Mutating a nanobody against bacterial large ribosomal subunit protein bL21

Target, bL21: MAYAIFEDSGTQFKVEPGDVLEVDLRPVAEGTDTITFDKVLLISGDAGVKIGQPLVSGATVTAKLLGQIKDDKIFVERFTRRKGFHRRVGHRQKYLAIKIEAING

Starting nanobody, numbered sequentially rather than by an antibody scheme: DVQLVESGGGVVQPGGSLRLSCVASGYSSSFYFEGWYRQAPGKEREKVAHIYIEDYTSYADSAKGRFTISRDESKNTVYLQMNSLRPEDTAAYYCRAYRSREERHYWGQGTLVTVSS

Backbone model:
């Protein structure tokens, strides 16, 4: 079964086609439906393993953009009025949700 | 206003199963994603599972292969089927929902799951 390891925003991800995961939010052009990652560290497939030095040359991982999740619009009002800002662990999460489509390279 | 109400928590032995439910009350409209989070004593709240549009699902490593998130839009309900439960799964479980048009996150008050022999 094919898989890849890529790096994005300081985090490494081990993925196979069909995996759904969350990566850091980034600017995307309106109408974008595909995200491409080019910091591929390793590819494992039927022909064996390619290990990057540090990157596998010419390799990419492509993914379908499922959507953008942004911070809660009213979180500032809630935090300032409720005191104990840090009690809301997990609040203020923003990311891109993606589905891995292909490992190229 | 939207309220999320969890149910289905309880005490089970290791290896057991529980099905959590989260009913959204108030105005019925589509959420961009829904999910389950948990917080064990002394730990930070962590993702367990998300379900996105078109029912694409994502799981924390600790949940893969044992937990299944699903939803029934006709009942405004999202489920977490938890199988092969372990003591490490003991936590308060929280339902989360996000509506992208409003950029609003909603949380339930939680349901307690205790796994002990």
């Amino acid at each position: 079964m094919a898989y890849a390891i890529f790096e994005d925003s300081g985090t490494q991800f081990k993925v196979e086609p069909g995996d759904v995961l969350e990566v850091d939010l980034r600017p995307v052009a309106e109408g974008t439906d595909t995200i491409t990652f080019d910091k591929v560290l390793l590819i494992s497939g039927d022909a064996g393993v390619k290990i990057g030095q540090p990157l596998v040359s010419g390799a990419t991982v492509t993914a379908k953009l499922l959507g953008q999740i942004k911070d809660d619009k009213i979180f500032v009002e809630r935090f300032t009025r409720r005191k104990g800002f840090h009690r809301r662990v997990g609040h203020r999460q923003k990311y891109l949700a993606i589905k891995i489509e292909a490992i190229n390279g | 206003d939207v309220q999320l109400v969890e149910s289905g928590g309880g005490v089970v032995q290791p290896g057991g199963s529980l099905r959590l439910s989260c009913v959204a009350s108030g105005y019925s409209s589509s959420f961009y994603f829904e999910g389950w989070y948990r917080q064990a004593p002394g730990k930070e709240r962590e993702k367990v599972a998300h379900i996105y549009i078109e029912d694409y699902t994502s799981y924390a490593d600790s949940a893969k292969g044992r937990f299944t998130i699903s939803r029934d839009e006709s009942k405004n309900t999202v489920y977490l089927q938890m199988n092969s439960l372990r003591p490490e799964d003991t936590a308060a479980y929280y339902c989360r929902a996000y509506r992208s048009r409003e950029e609003r996150h909603y949380w339930g008050q939680g349901t307690l799951v205790t796994v002990s022999s």

All structures and outcomes here were predicted computationally, and none was tested by experiment.

Step 1. The starting binder received F33M in CDR1, D55N in CDR2 and H105S in CDR3. F33 had rested against target I69 and Y95, D55 had no stable contact, and H105 had hydrogen-bonded to target K70 and D72. These mutations were predicted to strengthen binding, and the variant became the parent sequence. M33 only grazed the same partners and N55 stayed free, while S105 hydrogen-bonded to target D71 through backbone and side chain. Binder R96 gained a salt bridge to D71 and Y98 settled against it, although E103 and R104 lost contacts. The small serine may have let CDR3 regroup around this aspartate, but its effect was not isolated.

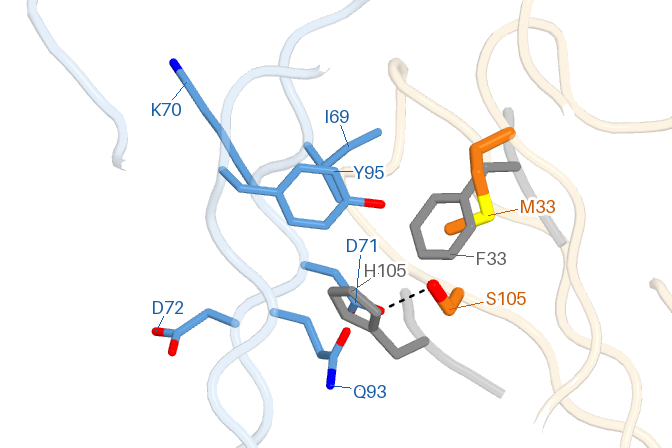
H105S and F33M near target I69, D71, D72 and Y95, with old side chains gray, new ones orange and target residues blue. These views use one predicted model apiece and draw its polar contacts as dashes; the discussion ignores those that don't recur across predictions.

Step 2. S28T in CDR1, S58I in CDR2 and S100A in CDR3 came next. Only S58 had steadily engaged the target, touching its V20 and hydrogen-bonding to its E22. The set was predicted to be strongly affinity-reducing and was discarded. I58 lay along target V20, L21 and E22, while T28 and A100 stayed free. Binder H50 lost its hydrogen bond to target Y95, and binder Y52 left target V20. The contacts did not reveal which mutation was responsible.

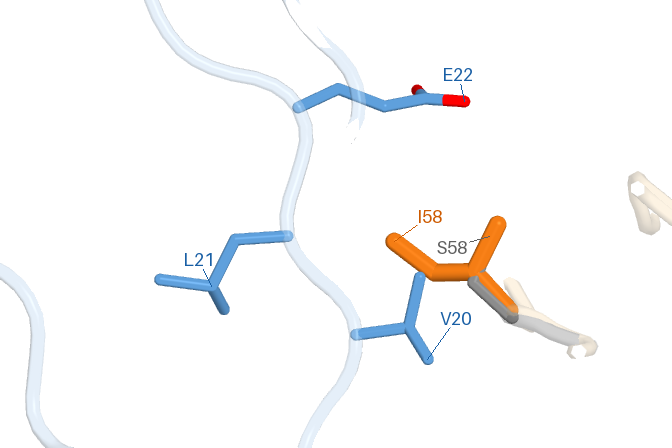
S58I beside target V20, L21 and E22, with the old binder superimposed on the new pose.

Step 3. Y52R and S58D in CDR2 were combined with S105I. Y52 had contacted target V20, L66 and A97 and hydrogen-bonded to E22 and Y95; S58 had bonded to target E22, and S105 to target D71. In short, the mutations pushed predicted binding far downward, and the parent was kept. No reliable pose emerged. Plausibly, aspartate was repelled by target E22, and arginine could not replace an aromatic ring on a largely nonpolar patch.

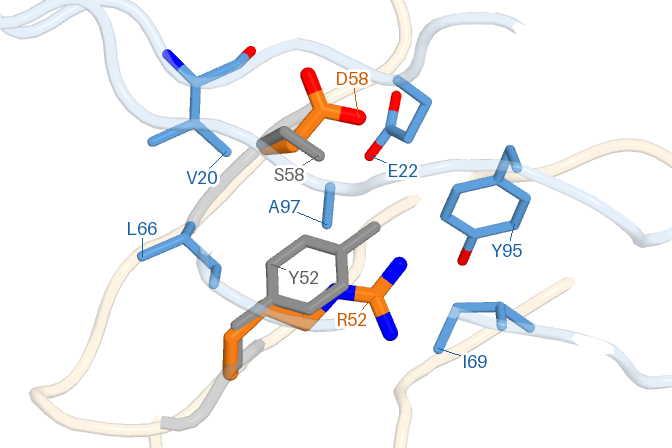
Y52R and S58D overlaid on the parent's pose, near target V20, E22, L66 and Y95.

Step 4. Y52D, E54D and Y56Q all fell in CDR2. Y52 had bonded to target E22 and Y95, E54 had formed a salt bridge with target K64, and Y56 had covered target V20, K64, L66 and K99. These mutations were predicted to weaken binding greatly and were dropped. The binder could not be placed with confidence, perhaps because smaller polar side chains left the target's strands without their aromatic cover.

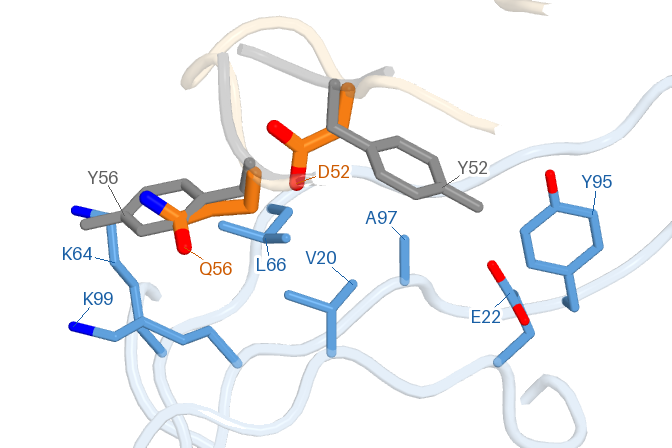
Y52D and Y56Q overlaid on the parent's pose, near target V20, E22, L66, Y95 and K99.

Step 5. Y32N in CDR1 accompanied S58I and S100A. Y32 had only brushed target I69, S58 had met target V20 and E22, and S100 had no stable partner. The set was predicted to be affinity-enhancing and gave the new parent sequence. I58 traded a hydrogen bond for packing along target V20, L21 and E22, a reasonable fit for a branched nonpolar residue, while N32 and A100 made no lasting contact. Binder Y56 gained a hydrogen bond to target K99, though binder Y52 left target V20 and binder R96 lost its bond to target Q93. This variant differed from that of step 2 only at positions 28 and 32, so the reversal traced to CDR1, for reasons the contacts did not explain.

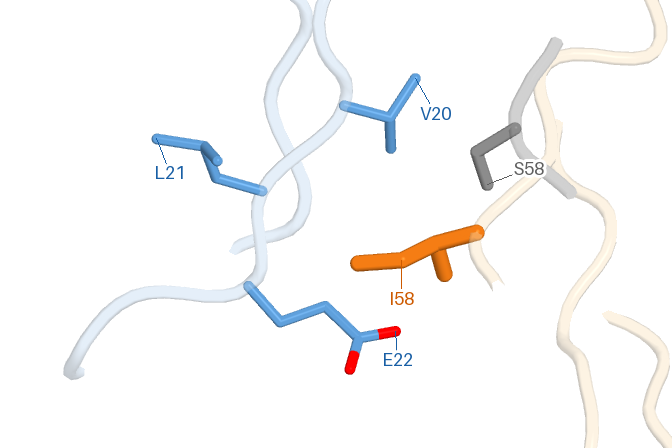
S58I beside target V20, L21 and E22.

Step 6. CDR2 received Y52H, T57I and I58M. Y52 had bonded to target E22 and Y95, T57 had grazed target V20, and I58 had spanned target V20 to E22. Overall, the mutations drove predicted binding sharply downward, and the parent stood. The pose shifted: H52 bonded to target E22 but no longer to Y95, M58 missed target L21, and I57 remained peripheral. Binder Y98 and S105 lost contacts with target D71, as did framework W107 with target H91, suggesting that a changed fit at CDR2 had spread across the interface.

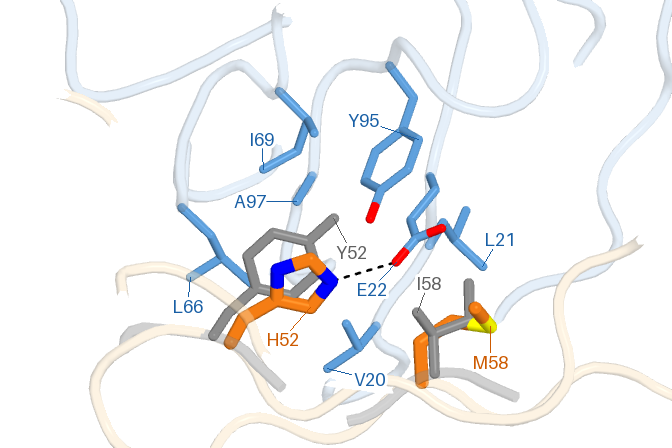
Y52H and I58M near target V20, L21, E22, L66 and Y95.

Step 7. Y56I was joined by E103N and R104K in CDR3. Y56 had lain on target V20, L66 and K99, E103 had leaned on target K70, and R104 had skimmed target D71. The mutations were predicted to weaken binding severely and were not kept. No dependable pose was found. Isoleucine lacked tyrosine's reach and its hydroxyl for bonding to target K99, which may have contributed.

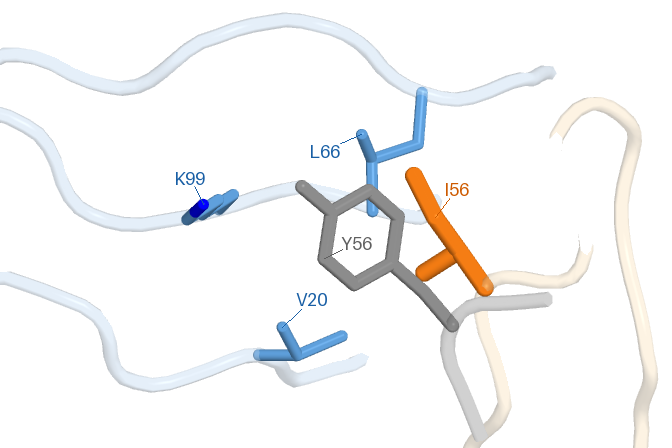
Y56I near target V20, L66 and K99.

Step 8. I53V and T57L in CDR2 were made with S105G. I53 had pressed against target L66, T57 had lightly touched target V20, and S105 had bonded to target D71. The prediction classed the set as strongly affinity-reducing, leaving the parent unchanged. The binder's placement was uncertain. Shorter side chains at 53 and 105 could have loosened both loops, but a cost from leucine at 57 was also possible.

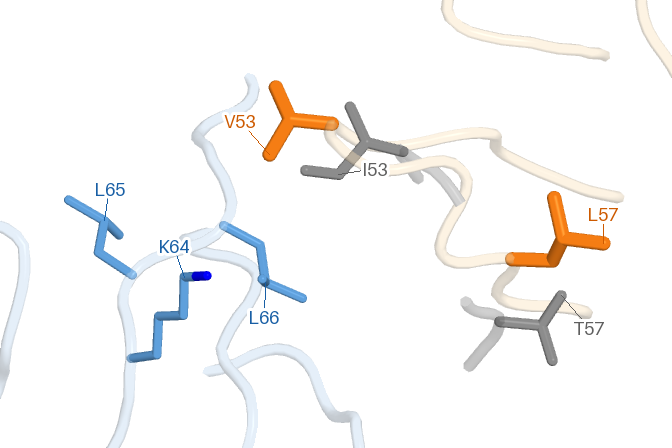
I53V and T57L with target K64, L65 and L66.

Step 9. Y56Q was combined with R96Y and S105V in CDR3. Y56 had covered target V20, L66 and K99, while R96 and S105 had both held target D71. In essence, predicted binding moved far downward, and the variant was set aside. It had no trustworthy pose. A likely factor was that the target aspartate lost both a countercharge and the serine hydroxyl.

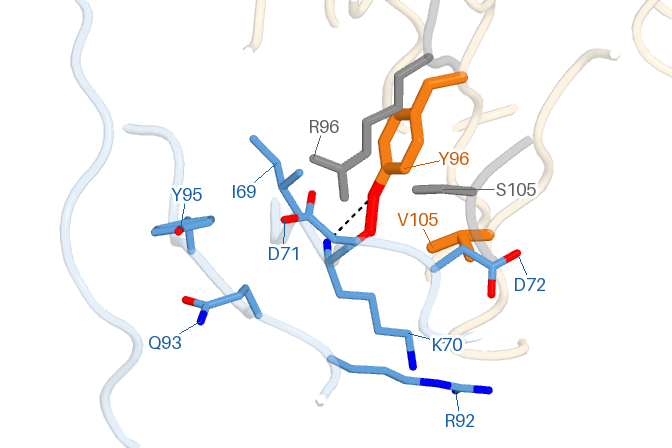
R96Y and S105V near target K70, D71, D72 and Q93.

Step 10. The next mutations were I53E, I58T and S105R. I53 had contacted target L66, I58 target V20 to E22, and S105 target D71. These changes were expected to weaken binding greatly, so the parent remained. The model settled on no clear arrangement. Polar replacements probably suited the nonpolar target L66 and V20 poorly, and arginine may have been too long for serine's place despite its complementary charge.

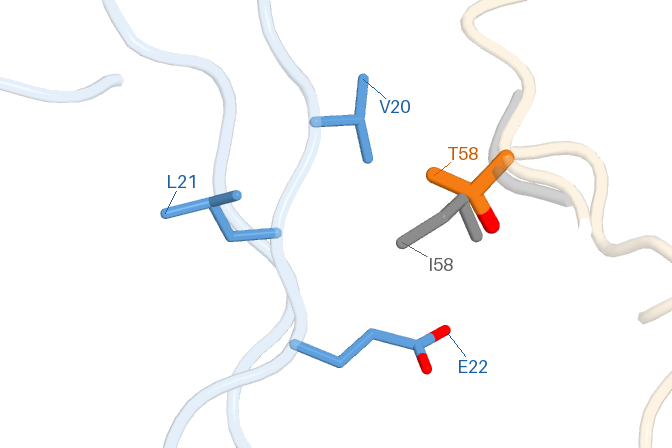
I58T overlaid on the parent's pose, beside target V20, L21 and E22.

Step 11. E54Y and I58L were made with Y98W in CDR3. E54 had paired with target K64, I58 had spanned target V20 to E22, and Y98 had lain along target I69 to D71, hydrogen-bonding to the K70 backbone. The computed effect was strongly affinity-reducing, and the set was rejected. Y54 touched target K64 without a salt bridge, and L58 missed target L21. W98 contacted target Q68 to K70, giving up D71 and the backbone bond. Added bulk apparently did not repay the lost polar interactions.

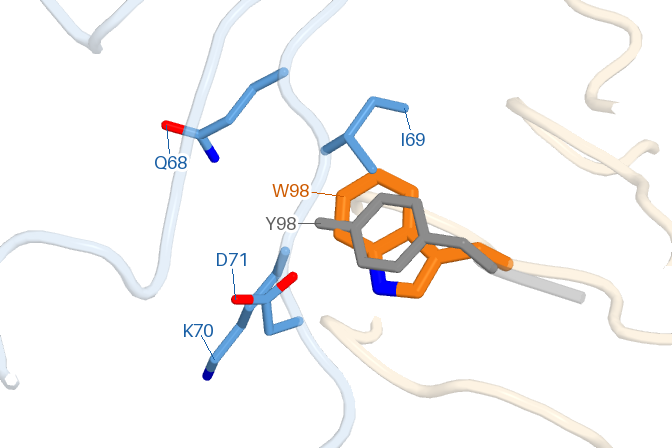
Y98W beside target Q68, I69, K70 and D71.

Step 12. Y56L, I58L and Y98L introduced three leucines. Y56 and I58 had shared target V20, while Y56 had bonded to target K99 and Y98 to the target K70 backbone. Put simply, predicted binding fell steeply, and the parent was retained. No reliable complex was obtained. Leucine preserved nonpolar character but offered neither a flat ring nor a hydroxyl, so hydrophobicity alone seemed insufficient.

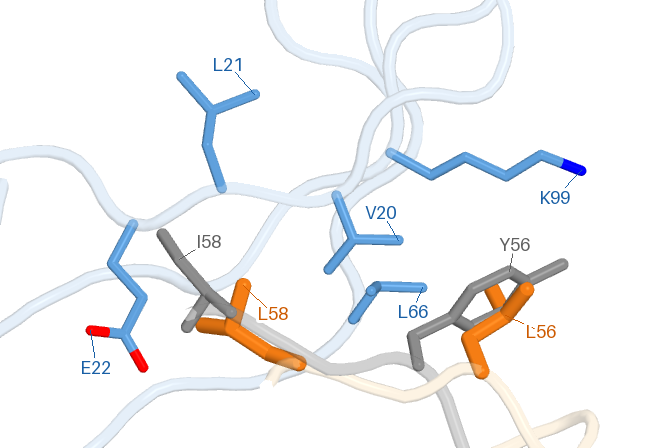
Y56L and I58L near target V20, L21, E22, L66 and K99.

Step 13. I58S, R96P and E103I were introduced together. I58 had lain on target V20 to E22, R96 had paired with target D71, and E103 had touched target K70. The mutations were predicted to weaken binding substantially and were discarded. The pose was unresolved. Proline removed a positive charge and may have distorted the base of CDR3, while serine offered less packing surface at 58.

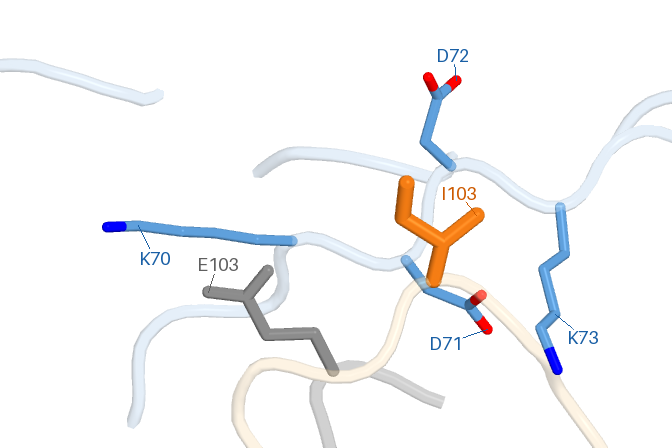
E103I overlaid on the parent's pose, near target K70, D71, D72 and K73.

Step 14. Y56A came with R104Q and S105G. Y56 had covered target V20, L66 and K99; R104 had grazed target D71, and S105 had bonded to it. The set was predicted to be affinity-reducing and was not carried forward. In a shifted pose, A56 reached only target L66, Q104 still grazed target D71, and G105 kept just the backbone bond to it. Binder Y52 gained packing against target Y95, but binder W107 left target H91. Lost side-chain contacts at 56 and 105 were a plausible cause.

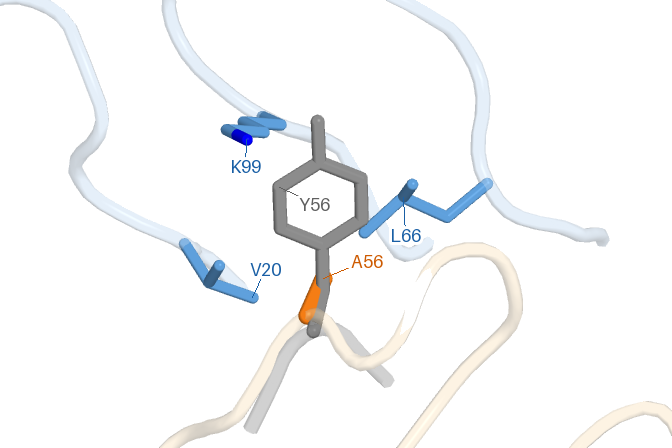
Y56A near target V20, L66 and K99.

Step 15. Y52G, R96K and Y98N followed. Y52 had engaged target E22, L66, Y95 and A97, R96 target D71, and Y98 target I69 to D71. Taken together, the mutations sent predicted binding far downward, and the parent stayed. No convincing pose appeared. Lysine conserved the charge at 96, but removing an aromatic ring from both CDR2 and CDR3 probably left too little to seat the binder.

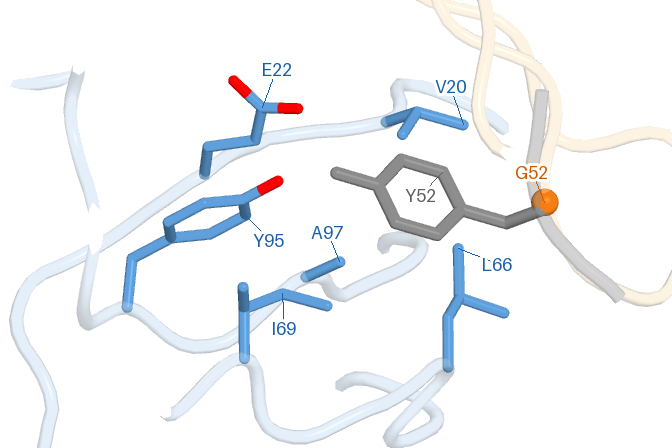
Y52G overlaid on the parent's pose, near target E22, L66, Y95 and A97.

Step 16. I53V, R96M and S105T were combined. I53 had rested on target L66, and R96 and S105 had held target D71. These mutations were predicted to weaken binding and were dropped. T105 preserved serine's hydrogen bonds, but V53 scarcely reached target L66, and M96 only brushed target Q93. The pose shifted, costing binder Y52 its bond to target Y95 and binder W107 its contact with target H91. The missing salt bridge and thinner packing may both have mattered.

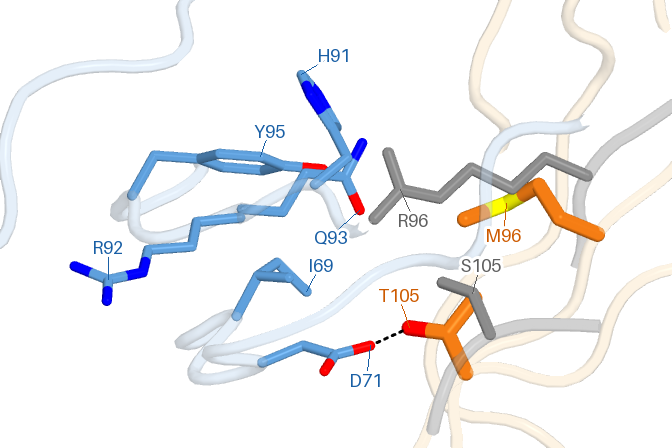
R96M and S105T near target D71, H91, Q93 and Y95.

Step 17. Y52N was made with E103K and S105T. Y52 had bonded to target E22 and Y95, E103 had leaned on target K70, and S105 had bonded to target D71. The modelled effect was strongly affinity-reducing, so the parent was kept. The binder had no well-defined position. Since threonine had preserved the bonds at 105 in step 16, the likelier causes were the lost ring at 52 or a positive charge beside target K70.

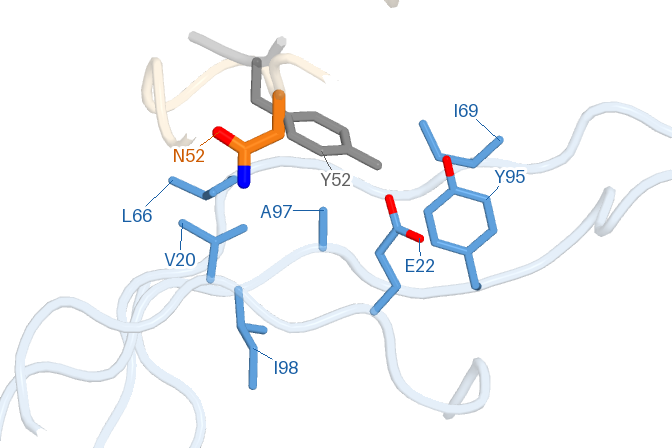
Y52N overlaid on the parent's pose, near target E22, L66, Y95 and A97.

Step 18. I53D, Y98W and S105L were introduced. I53 had touched target L66, Y98 target I69 to D71, and S105 target D71. In sum, the mutations pushed predicted binding far downward and were rejected. No pose could be assigned confidently. Aspartate presumably suited target L66 poorly, while the larger residues at 98 and 105 lacked their predecessors' hydroxyls.

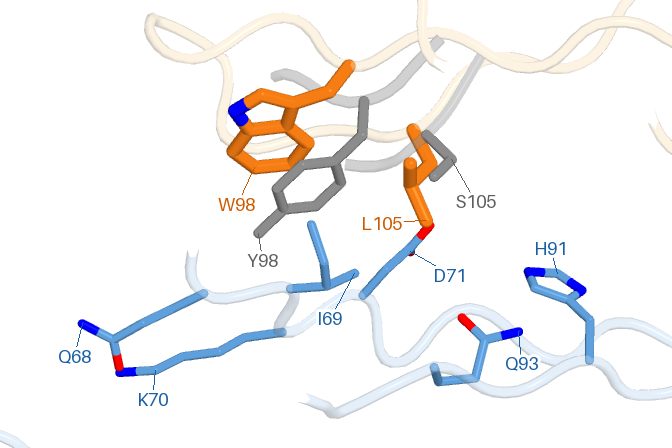
Y98W and S105L overlaid on the parent's pose, near target Q68, I69, K70 and D71.

The best design was the parent sequence from step 5, carrying Y32N, F33M, D55N, S58I, S100A and H105S. It was predicted to bind far better than the starting nanobody, through a confidently modelled interface.

Final sequence: DVQLVESGGGVVQPGGSLRLSCVASGYSSSFNMEGWYRQAPGKEREKVAHIYIENYTIYADSAKGRFTISRDESKNTVYLQMNSLRPEDTAAYYCRAYRAREERSYWGQGTLVTVSS

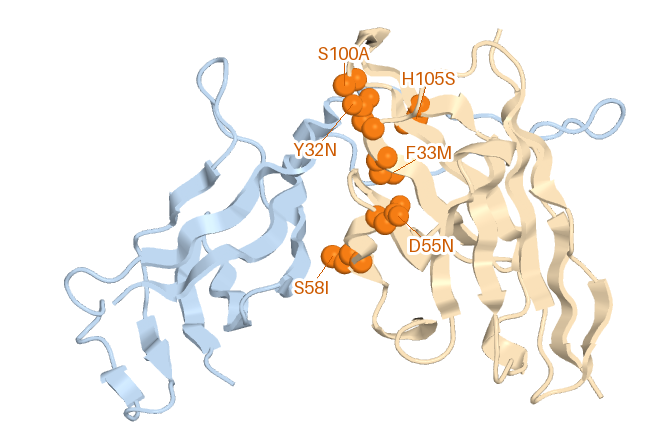
The whole final complex, with the target pale blue, the binder pale orange and side chains that differ from the start as orange spheres.

On the target's strands, the predictions favored a CDR2 that combined nonpolar packing with hydrogen bonding. Binder Y52 covered target L66 and A97 while bonding to E22 and Y95, and binder Y56 covered target V20 and L66 while bonding to K99. Isoleucine suited position 53, against target L66, and position 58, along target V20 to E22. Polar partners completed the patch: binder K47 and H50 at target E22, and binder E54 at target K64.

Around target D71, the predictions favored arginine at binder position 96, tyrosine at 98 and a small hydroxyl-bearing residue at 105. Further packing came from binder M33 on target I69, binder E103 on target K70, and framework Y37 and W107 on target H91.

Because every step changed three residues, these preferences were inferences from combinations. The predictions argued against replacing the tyrosines at 52, 56 and 98, even with other rings or nonpolar residues, against acidic residues at 53 or 58, against bulk at 105, and against giving up the salt bridges to target K64 and D71.